# Antibody Fv variants against a Mesomycoplasma ovipneumoniae transcriptional control protein

The target is the type II restriction modification transcriptional control protein of Mesomycoplasma ovipneumoniae.

Target sequence: MKISYKPLWHMLVERKMNKEDLKKASGISSNIVARMGKDESVSLETIVKICTALDCKIEEVVEIIRDTKI

Starting Fv, with the heavy chain (HC) and light chain (LC) each numbered sequentially: VH: EVQLVESGGGLVQPGGSLRLSCAASGFSLLNHFMHWVRQAPGKGLEWVAYIIPLVDFTDYADSVKGRFTISADTSKNTAYLQMNSLRAEDTAVYYCSRDGRTPGYPLGLAYWGQGTLVTVSS VL: DIQMTQSPSSLSASVGDRVTITCRASQAVGNYLAWYQQKPGKAPKLLIYAASNLQSGVPSRFSGSGSGTDFTLTISSLQPEDFATYYCQSTRGNYTFGQGTKVEIK

Predicted structure:
């Protein structure tokens, strides 16, 4: 099981927002954006800030991808 | 009119490096997902990598991770694939491709170049 | 990674036949599934996006169905220009292609 923030990146393109626009809208730090770019975990509070700022659901920010190589 | 033109293919020895270019016209690549897809002679399609230039996000197939780097220069409207540590199994026609819509979901690869051949042989 | 398995790997059919090709994803991909046609020496052509939407300029005899893990491409009445290799692709995760289905005309 691994975390993917591809839904977030895809939604930002749809809304013509870059990472700076996301930071301004949600108040999250550059370090958090960098961690999300590496598919690293972030706090649920971070997800709430993003969802609130973008008026979206959690599944539009993050998804779980199962490892099928097993 | 959307056009994608690949260049930079050729013959290279195992362990060598090559950089492919994908010159785009008719759209700004900043607002799109740009992909590389390859096809070995007589074989199926294999997705290689993509980049989302607007958010500077990249991802790679496991077969090329650590060896290949996708990048984009939005001022030149050109995407690149830097291929290092090349192996015989990297021999293929390499296509660049763009998703079908600017706004909305990634809807499949609607635009393709004609491809550029990379041959890795001693 | 999401794996895509096509069936059959090849088939032979006559002009006018209804042809069905299936694709199974190793995990649910919702409707993030595309179908492509490729003729020898040419780049692939997008036929179907989002599992069931016909790409502009594609004949209406092509249709896609399914969701989740099981998907079908149907050609309602096979034409001579439809012999080609067909690929499904997940457009979720890492954009994996199926292995291809070659359609040959008898």
């Amino acid at each position: 099981m691994k975390i993917s923030y591809k839904p977030l990146w895809h939604m930002l393109v749809e809304r013509k927002m870059n990472k700076e626009d996301l930071k301004k809208a949600s108040g999250i730090s550059s370090n958090i954006v960098a961690r999300m770019g590496k598919d690293e975990s972030v706090s649920l509070e971070t997800i709430v800030k993003i969802c609130t700022a973008l008026d979206c659901k959690i599944e539009e920010v993050v998804e779980i991808i199962r490892d099928t190589k097993i | 009119e959307v056009q994608l033109v690949e260049s930079g293919g050729g013959l290279v020895q195992p362990g060598g490096s090559l950089r492919l270019s994908c010159a785009a016209s008719g759209f700004s690549l900043l607002n799109h997902f740009m992909h590389w897809v390859r096809q070995a002679p007589g074989k199926g399609l294999e997705w290689v990598a993509y980049i989302i230039p607007l958010v500077d996000f990249t991802d790679y197939a496991d077969s090329v991770k650590g060896r290949f780097t996708i990048s984009a220069d939005t001022s030149k409207n050109t995407a690149y694939l830097q291929m290092n540590s090349l192996r015989a199994e990297d021999t293929a026609v390499y296509y660049c491709s763009r998703d079908g819509r600017t706004p909305g979901y990634p809807l499949g690869l609607a635009y393709w170049g004609q491809g550029t051949l990379v041959t890795v042989s001693s | 990674d999401i794996q895509m398995t096509q069936s059959p790997s090849s088939l032979s059919a006559s002009v006018g036949d209804r042809v069905t090709i299936t694709c199974r994803a190793s995990q649910a991909v919702g409707n993030y599934l595309a179908w492509y046609q490729q003729k020898p020496g040419k780049a692939p052509k997008l036929l179907i996006y989002a599992a069931s939407n016909l790409q502009s300029g594609v004949p209406s005899r092509f249709s896609g169905s399914g969701s989740g893990t099981d998907f079908t491409l149907t050609i309602s009445s096979l034409q001579p220009e439809d012999f080609a290799t067909y690929y499904c692709q997940s457009t979720r995760g890492n954009y994996t292609f199926g292995q291809g289905t070659k359609v040959e005309i008898k």

All structures and outcomes here are computed predictions, and none has been tested experimentally.

## LC R92F

LC R92, in CDR-L3, forms a salt bridge with target E63. Introducing R92F greatly decreases predicted affinity, so the starting design remains the parent sequence. The variant cannot be placed reliably on the target, possibly because E63 loses its charge partner.

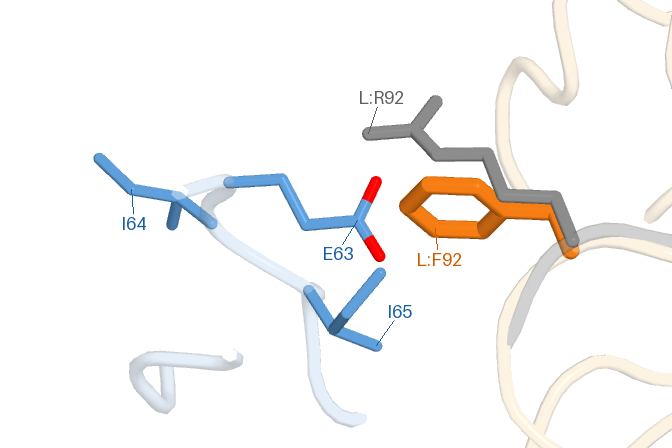
LC R92F, overlaid on the earlier pose near target E63, I64 and I65, with the old side chain gray, the new one orange and target residues blue. Here and below, any dashes link polar atoms that lie close in one sampled model; a bond that most other predictions lack is treated as absent in the text.

## HC F57E

HC F57, in CDR-H2, lies against target K6 and W9. The model suggests that F57E leaves affinity lower than before, and it is dropped. The glutamate keeps W9 and pairs with target K19, but leaves K6, while HC Y50 loses its hydrogen bond to target H10. The new salt bridge apparently does not repay these losses.

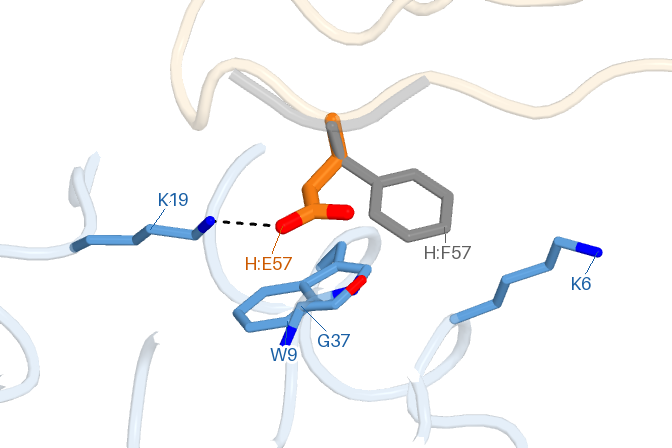
HC F57E with target K6, W9, K19 and G37.

## HC P103G

HC P103, in CDR-H3, only grazes target E14. In predicted binding, P103G makes the binder inferior to the parent sequence. The glycine brushes target V13 and E14, so contacts explain little; proline may help by stiffening the loop.

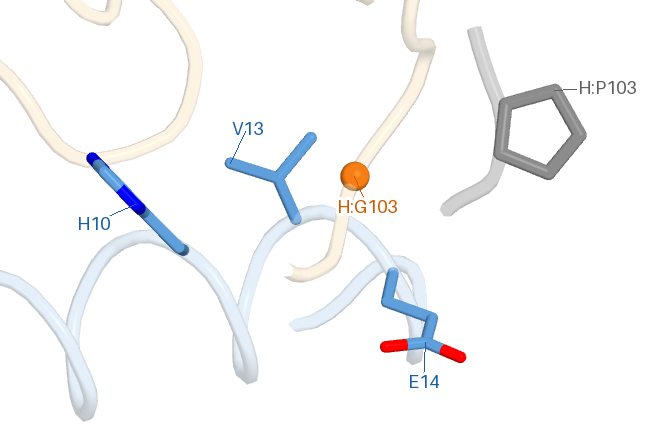
HC P103G near target H10, V13 and E14, with the old binder overlaid on the new pose.

## HC L54S

HC L54, in CDR-H2, rests on target V13 at the end of a helix and on K16, M17 and N18 in the following loop. Introducing L54S sharply lowers predicted affinity, and leucine stays. No dependable binding mode emerges, probably because serine is too small and polar to cover this patch.

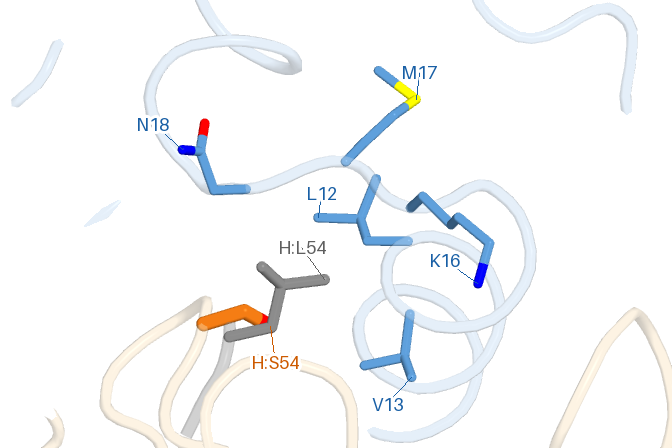
HC L54S with target V13, K16, M17 and N18.

## HC L54I

This replacement swaps the same leucine, which spans target V13 and K16 to N18, for its isomer. The model suggests that L54I leaves affinity far lower than before, and it is discarded. The pose is again uncertain. Size and hydrophobicity are preserved, so branching next to the backbone is the likely difficulty.

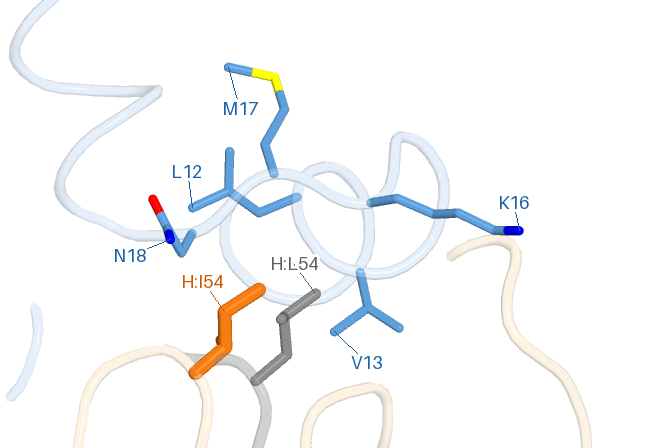
HC L54I with target V13, K16, M17 and N18.

## HC F57E, HC D99E and LC Y32K

HC F57 touches target K6 and W9, whereas HC D99 in CDR-H3 and LC Y32 in CDR-L1 have no lasting target contact. Together, the replacements make the binder superior in predicted binding, and this variant becomes the parent sequence.

HC E57 forms a salt bridge with target K19 and lies against W9 and G37. HC E99 just reaches target H10, and LC K32 pairs with target E63. Better charge matching plausibly helps, but no single replacement can be credited, and F57E alone is unfavorable.

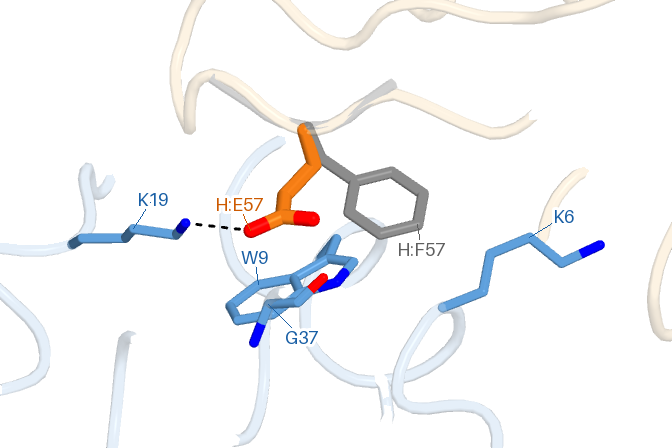
HC F57E in the combined variant, with target K6, W9, K19 and G37.

## LC T91R

LC T91, in CDR-L3, makes a backbone hydrogen bond to target K6. Introducing T91R leaves predicted affinity essentially unchanged, so threonine stays. The arginine finds no stable partner, but HC D59 gains a salt bridge with target K6, which may offset the lost bond.

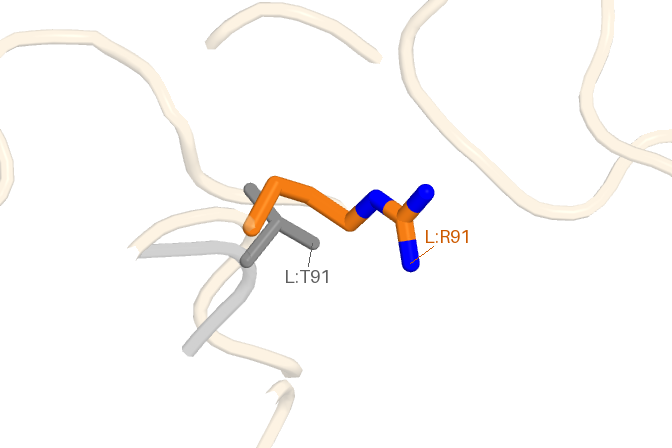
LC T91R, with no target residue close enough to draw.

## HC L54Y

HC L54 still covers target V13 and K16 to N18. The model suggests that L54Y leaves affinity about where it was, and it is not adopted. Tyrosine gives up V13 but holds the target loop. Taken with serine and isoleucine, tried on an earlier parent sequence, this suggests a need for a sizeable side chain without beta branching.

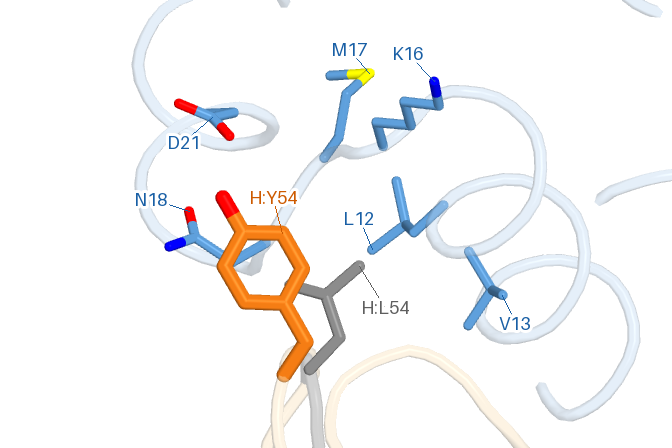
HC L54Y with target V13, K16, M17, N18 and D21.

## LC Q27Y

LC Q27, in CDR-L1, touches target R66 and hydrogen bonds to its backbone. Q27Y is predicted to bind on par with the parent sequence, which is retained. The ring lies along target I65 and R66, apparently trading a hydrogen bond for packing of similar value.

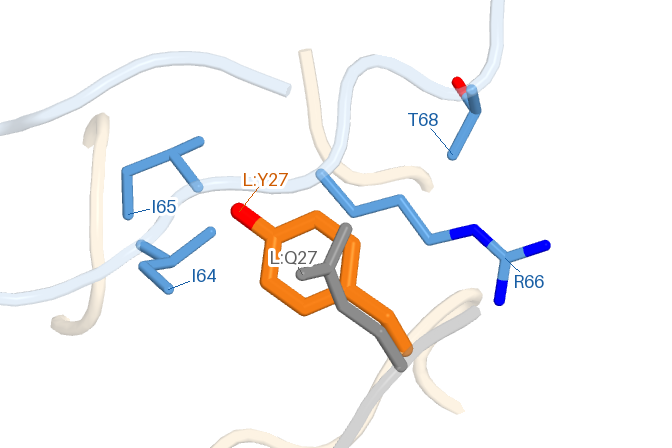
LC Q27Y with target I64, I65, R66 and T68.

## HC D56N, HC E99D and HC Y105P

HC D56 in CDR-H2 lightly contacts target K19, while HC E99 and Y105 in CDR-H3 skim target H10. Introducing these replacements greatly decreases predicted affinity, and none is kept. HC N56 stays near K19, but HC D99 and P105 disengage, and LC K32 loses its salt bridge to target E63. Proline may distort CDR-H3, or the shorter acid may fall short of H10; their effects cannot be separated.

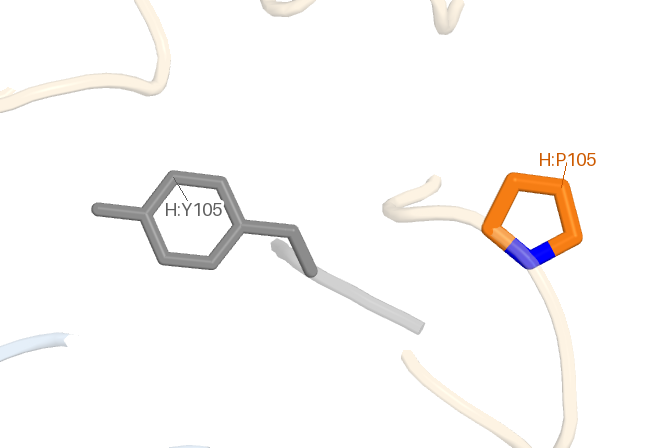
HC Y105P, with the old binder overlaid on the new pose and no target residue close enough to draw.

## LC R92F on the updated parent sequence

LC R92 now pairs with target E63, hydrogen bonds to the I64 backbone and touches I65. The model suggests that R92F leaves affinity higher than before, and it is carried forward.

The phenylalanine rests against target E63 and I64, and LC Q27 gains a hydrogen bond to the I64 backbone. The same replacement is strongly unfavorable in the starting design. A likely difference is that LC K32 now supplies a positive charge for E63, freeing position 92 to cover the strand.

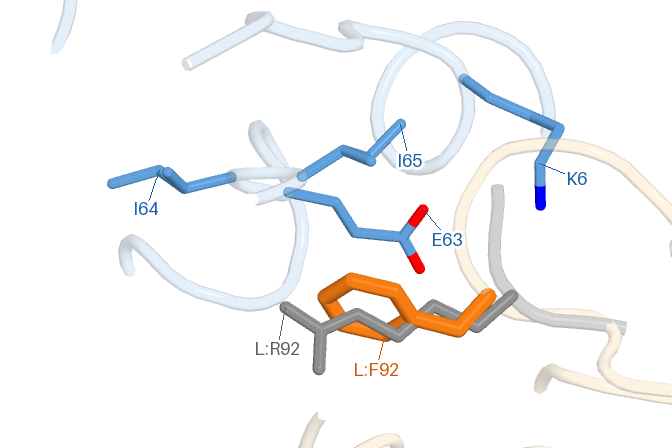
LC R92F with target K6, E63, I64 and I65.

## HC V55F

HC V55, in CDR-H2, sits among target W9, L12, N18 and K19, with a backbone hydrogen bond to K19. In predicted binding, V55F is inferior to the parent sequence and is set aside. The ring adds target V13, but the hydrogen bond disappears and HC L54 loses target V13, K16 and M17. The extra bulk seems to displace its neighbor.

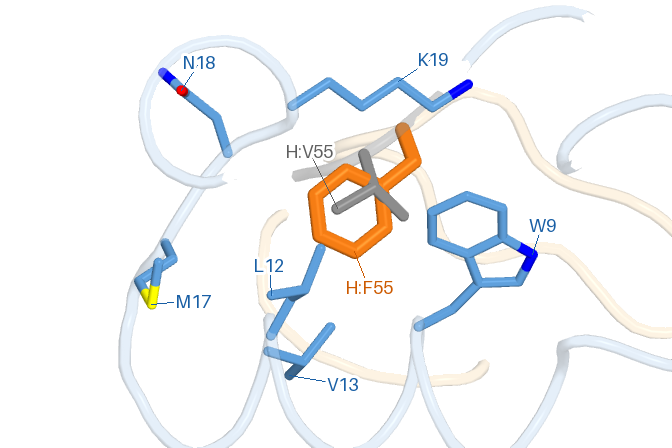
HC V55F with target W9, L12, V13, N18 and K19.

## HC I52F, HC E99T and LC Y95F

HC I52 in CDR-H2 contacts target W9, HC E99 contacts target H10, and LC Y95 in CDR-L3 contacts target K6. Introducing all three replacements sharply reduces predicted affinity, so the parent sequence stands. There is no trustworthy pose to interpret. Crowding near W9 and weaker polar bonding around K6 and H10 are both possible causes.

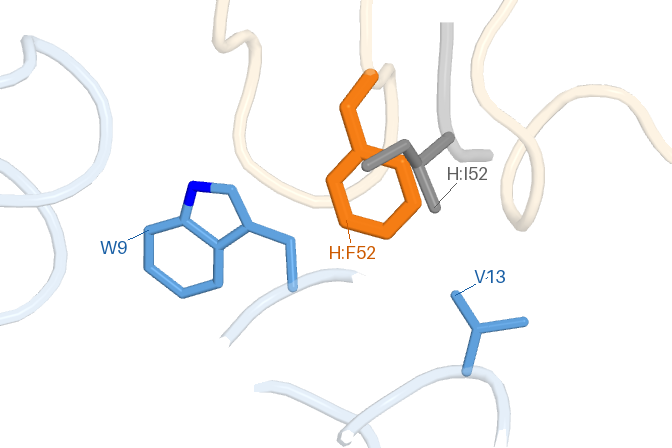
HC I52F with target W9 and V13.

## HC I52V

Here HC I52, which lies against target W9, is shortened by a carbon. The model suggests that I52V leaves affinity higher than before, and it joins the parent sequence. Valine only grazes target V13, but HC F33 in CDR-H1 now also reaches V13. The smaller residue may let that ring settle against the helix.

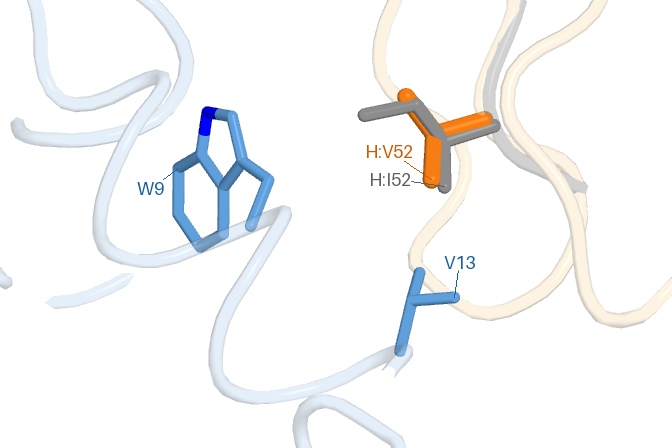
HC I52V with target W9 and V13.

## HC P103G, LC N31T and LC N94G

HC P103 skims target E14, while LC N31 in CDR-L1 and LC N94 in CDR-L3 make no persistent target contact. The combined variant is predicted to bind on par with the parent sequence and is not kept. HC G103 stays near E14, LC T31 remains unengaged, and LC G94 gains a backbone hydrogen bond to target K6. That bond might balance the cost seen earlier for P103G alone.

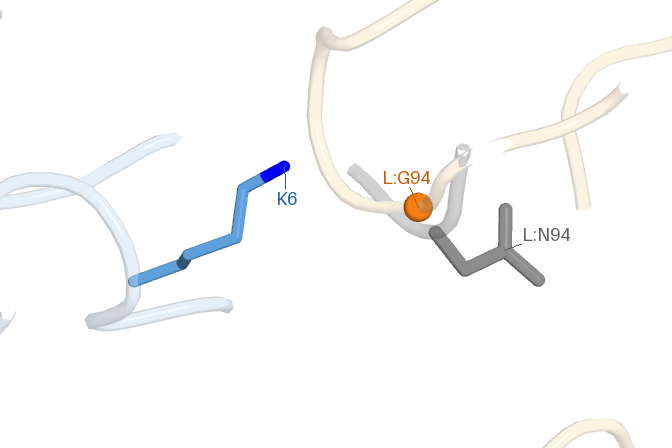
LC N94G with target K6.

## HC Y50K

HC Y50, in CDR-H2, leans against target K6. Introducing Y50K greatly decreases predicted affinity, and tyrosine stays. The lysine makes only marginal contact with target K6 and H10, and HC F33 loses target K6 and W9. Removing the ring and placing a positive charge near K6 probably both contribute.

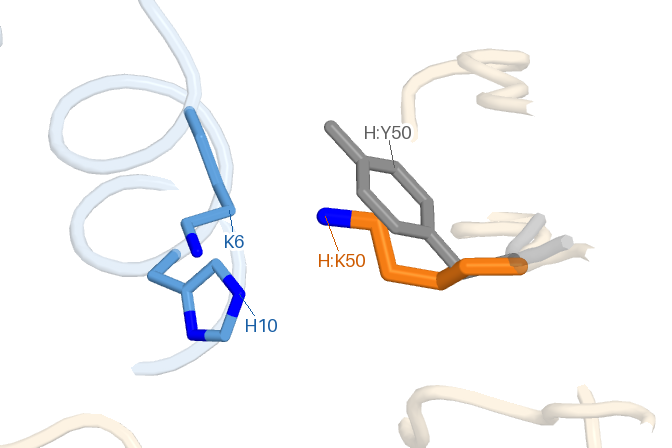
HC Y50K with target K6 and H10.

## HC I52V, F57E and D99E with LC Y32K and R92F

The best design overall carries these five replacements. It is predicted to bind far better than the starting design, and its interface is modelled with confidence.

Final sequence: VH: EVQLVESGGGLVQPGGSLRLSCAASGFSLLNHFMHWVRQAPGKGLEWVAYIVPLVDETDYADSVKGRFTISADTSKNTAYLQMNSLRAEDTAVYYCSREGRTPGYPLGLAYWGQGTLVTVSS VL: DIQMTQSPSSLSASVGDRVTITCRASQAVGNKLAWYQQKPGKAPKLLIYAASNLQSGVPSRFSGSGSGTDFTLTISSLQPEDFATYYCQSTFGNYTFGQGTKVEIK

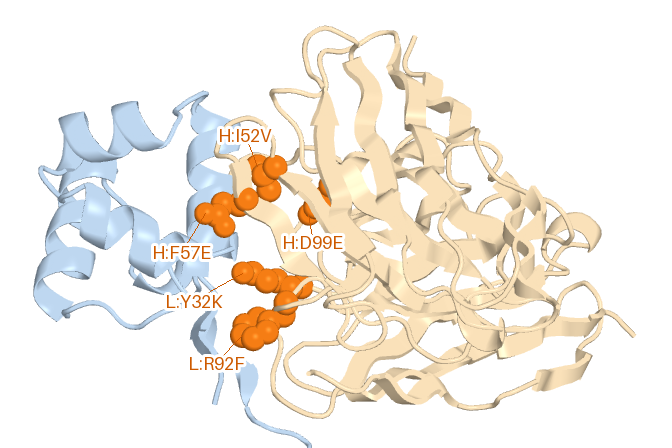
The whole final complex, with the target pale blue, the binder pale orange and side chains that differ from the start as orange spheres.

## What the target wants from a binder

Along the target helix from K6 to V13, the predictions favor aromatic cover from HC F33 and Y50, with a compact valine at HC 52. HC E99 and LC Y95 hydrogen bond to target H10, although neither is tested alone. Toward the K16 to K19 loop, HC 54 suits leucine or tyrosine, and HC 55 suits valine over phenylalanine. Glutamate at HC 57 pairs with target K19 but is favored only in combination.

On the target strand from E63 to R66, the predictions favor lysine at LC 32 for E63 and, with that charge present, phenylalanine at LC 92. LC 27 accepts either glutamine or tyrosine.

The predictions argue against serine or isoleucine at HC 54, extra bulk at HC 55, lysine at HC 50, glycine at HC 103 on its own, and leaving target E63 without a positive partner.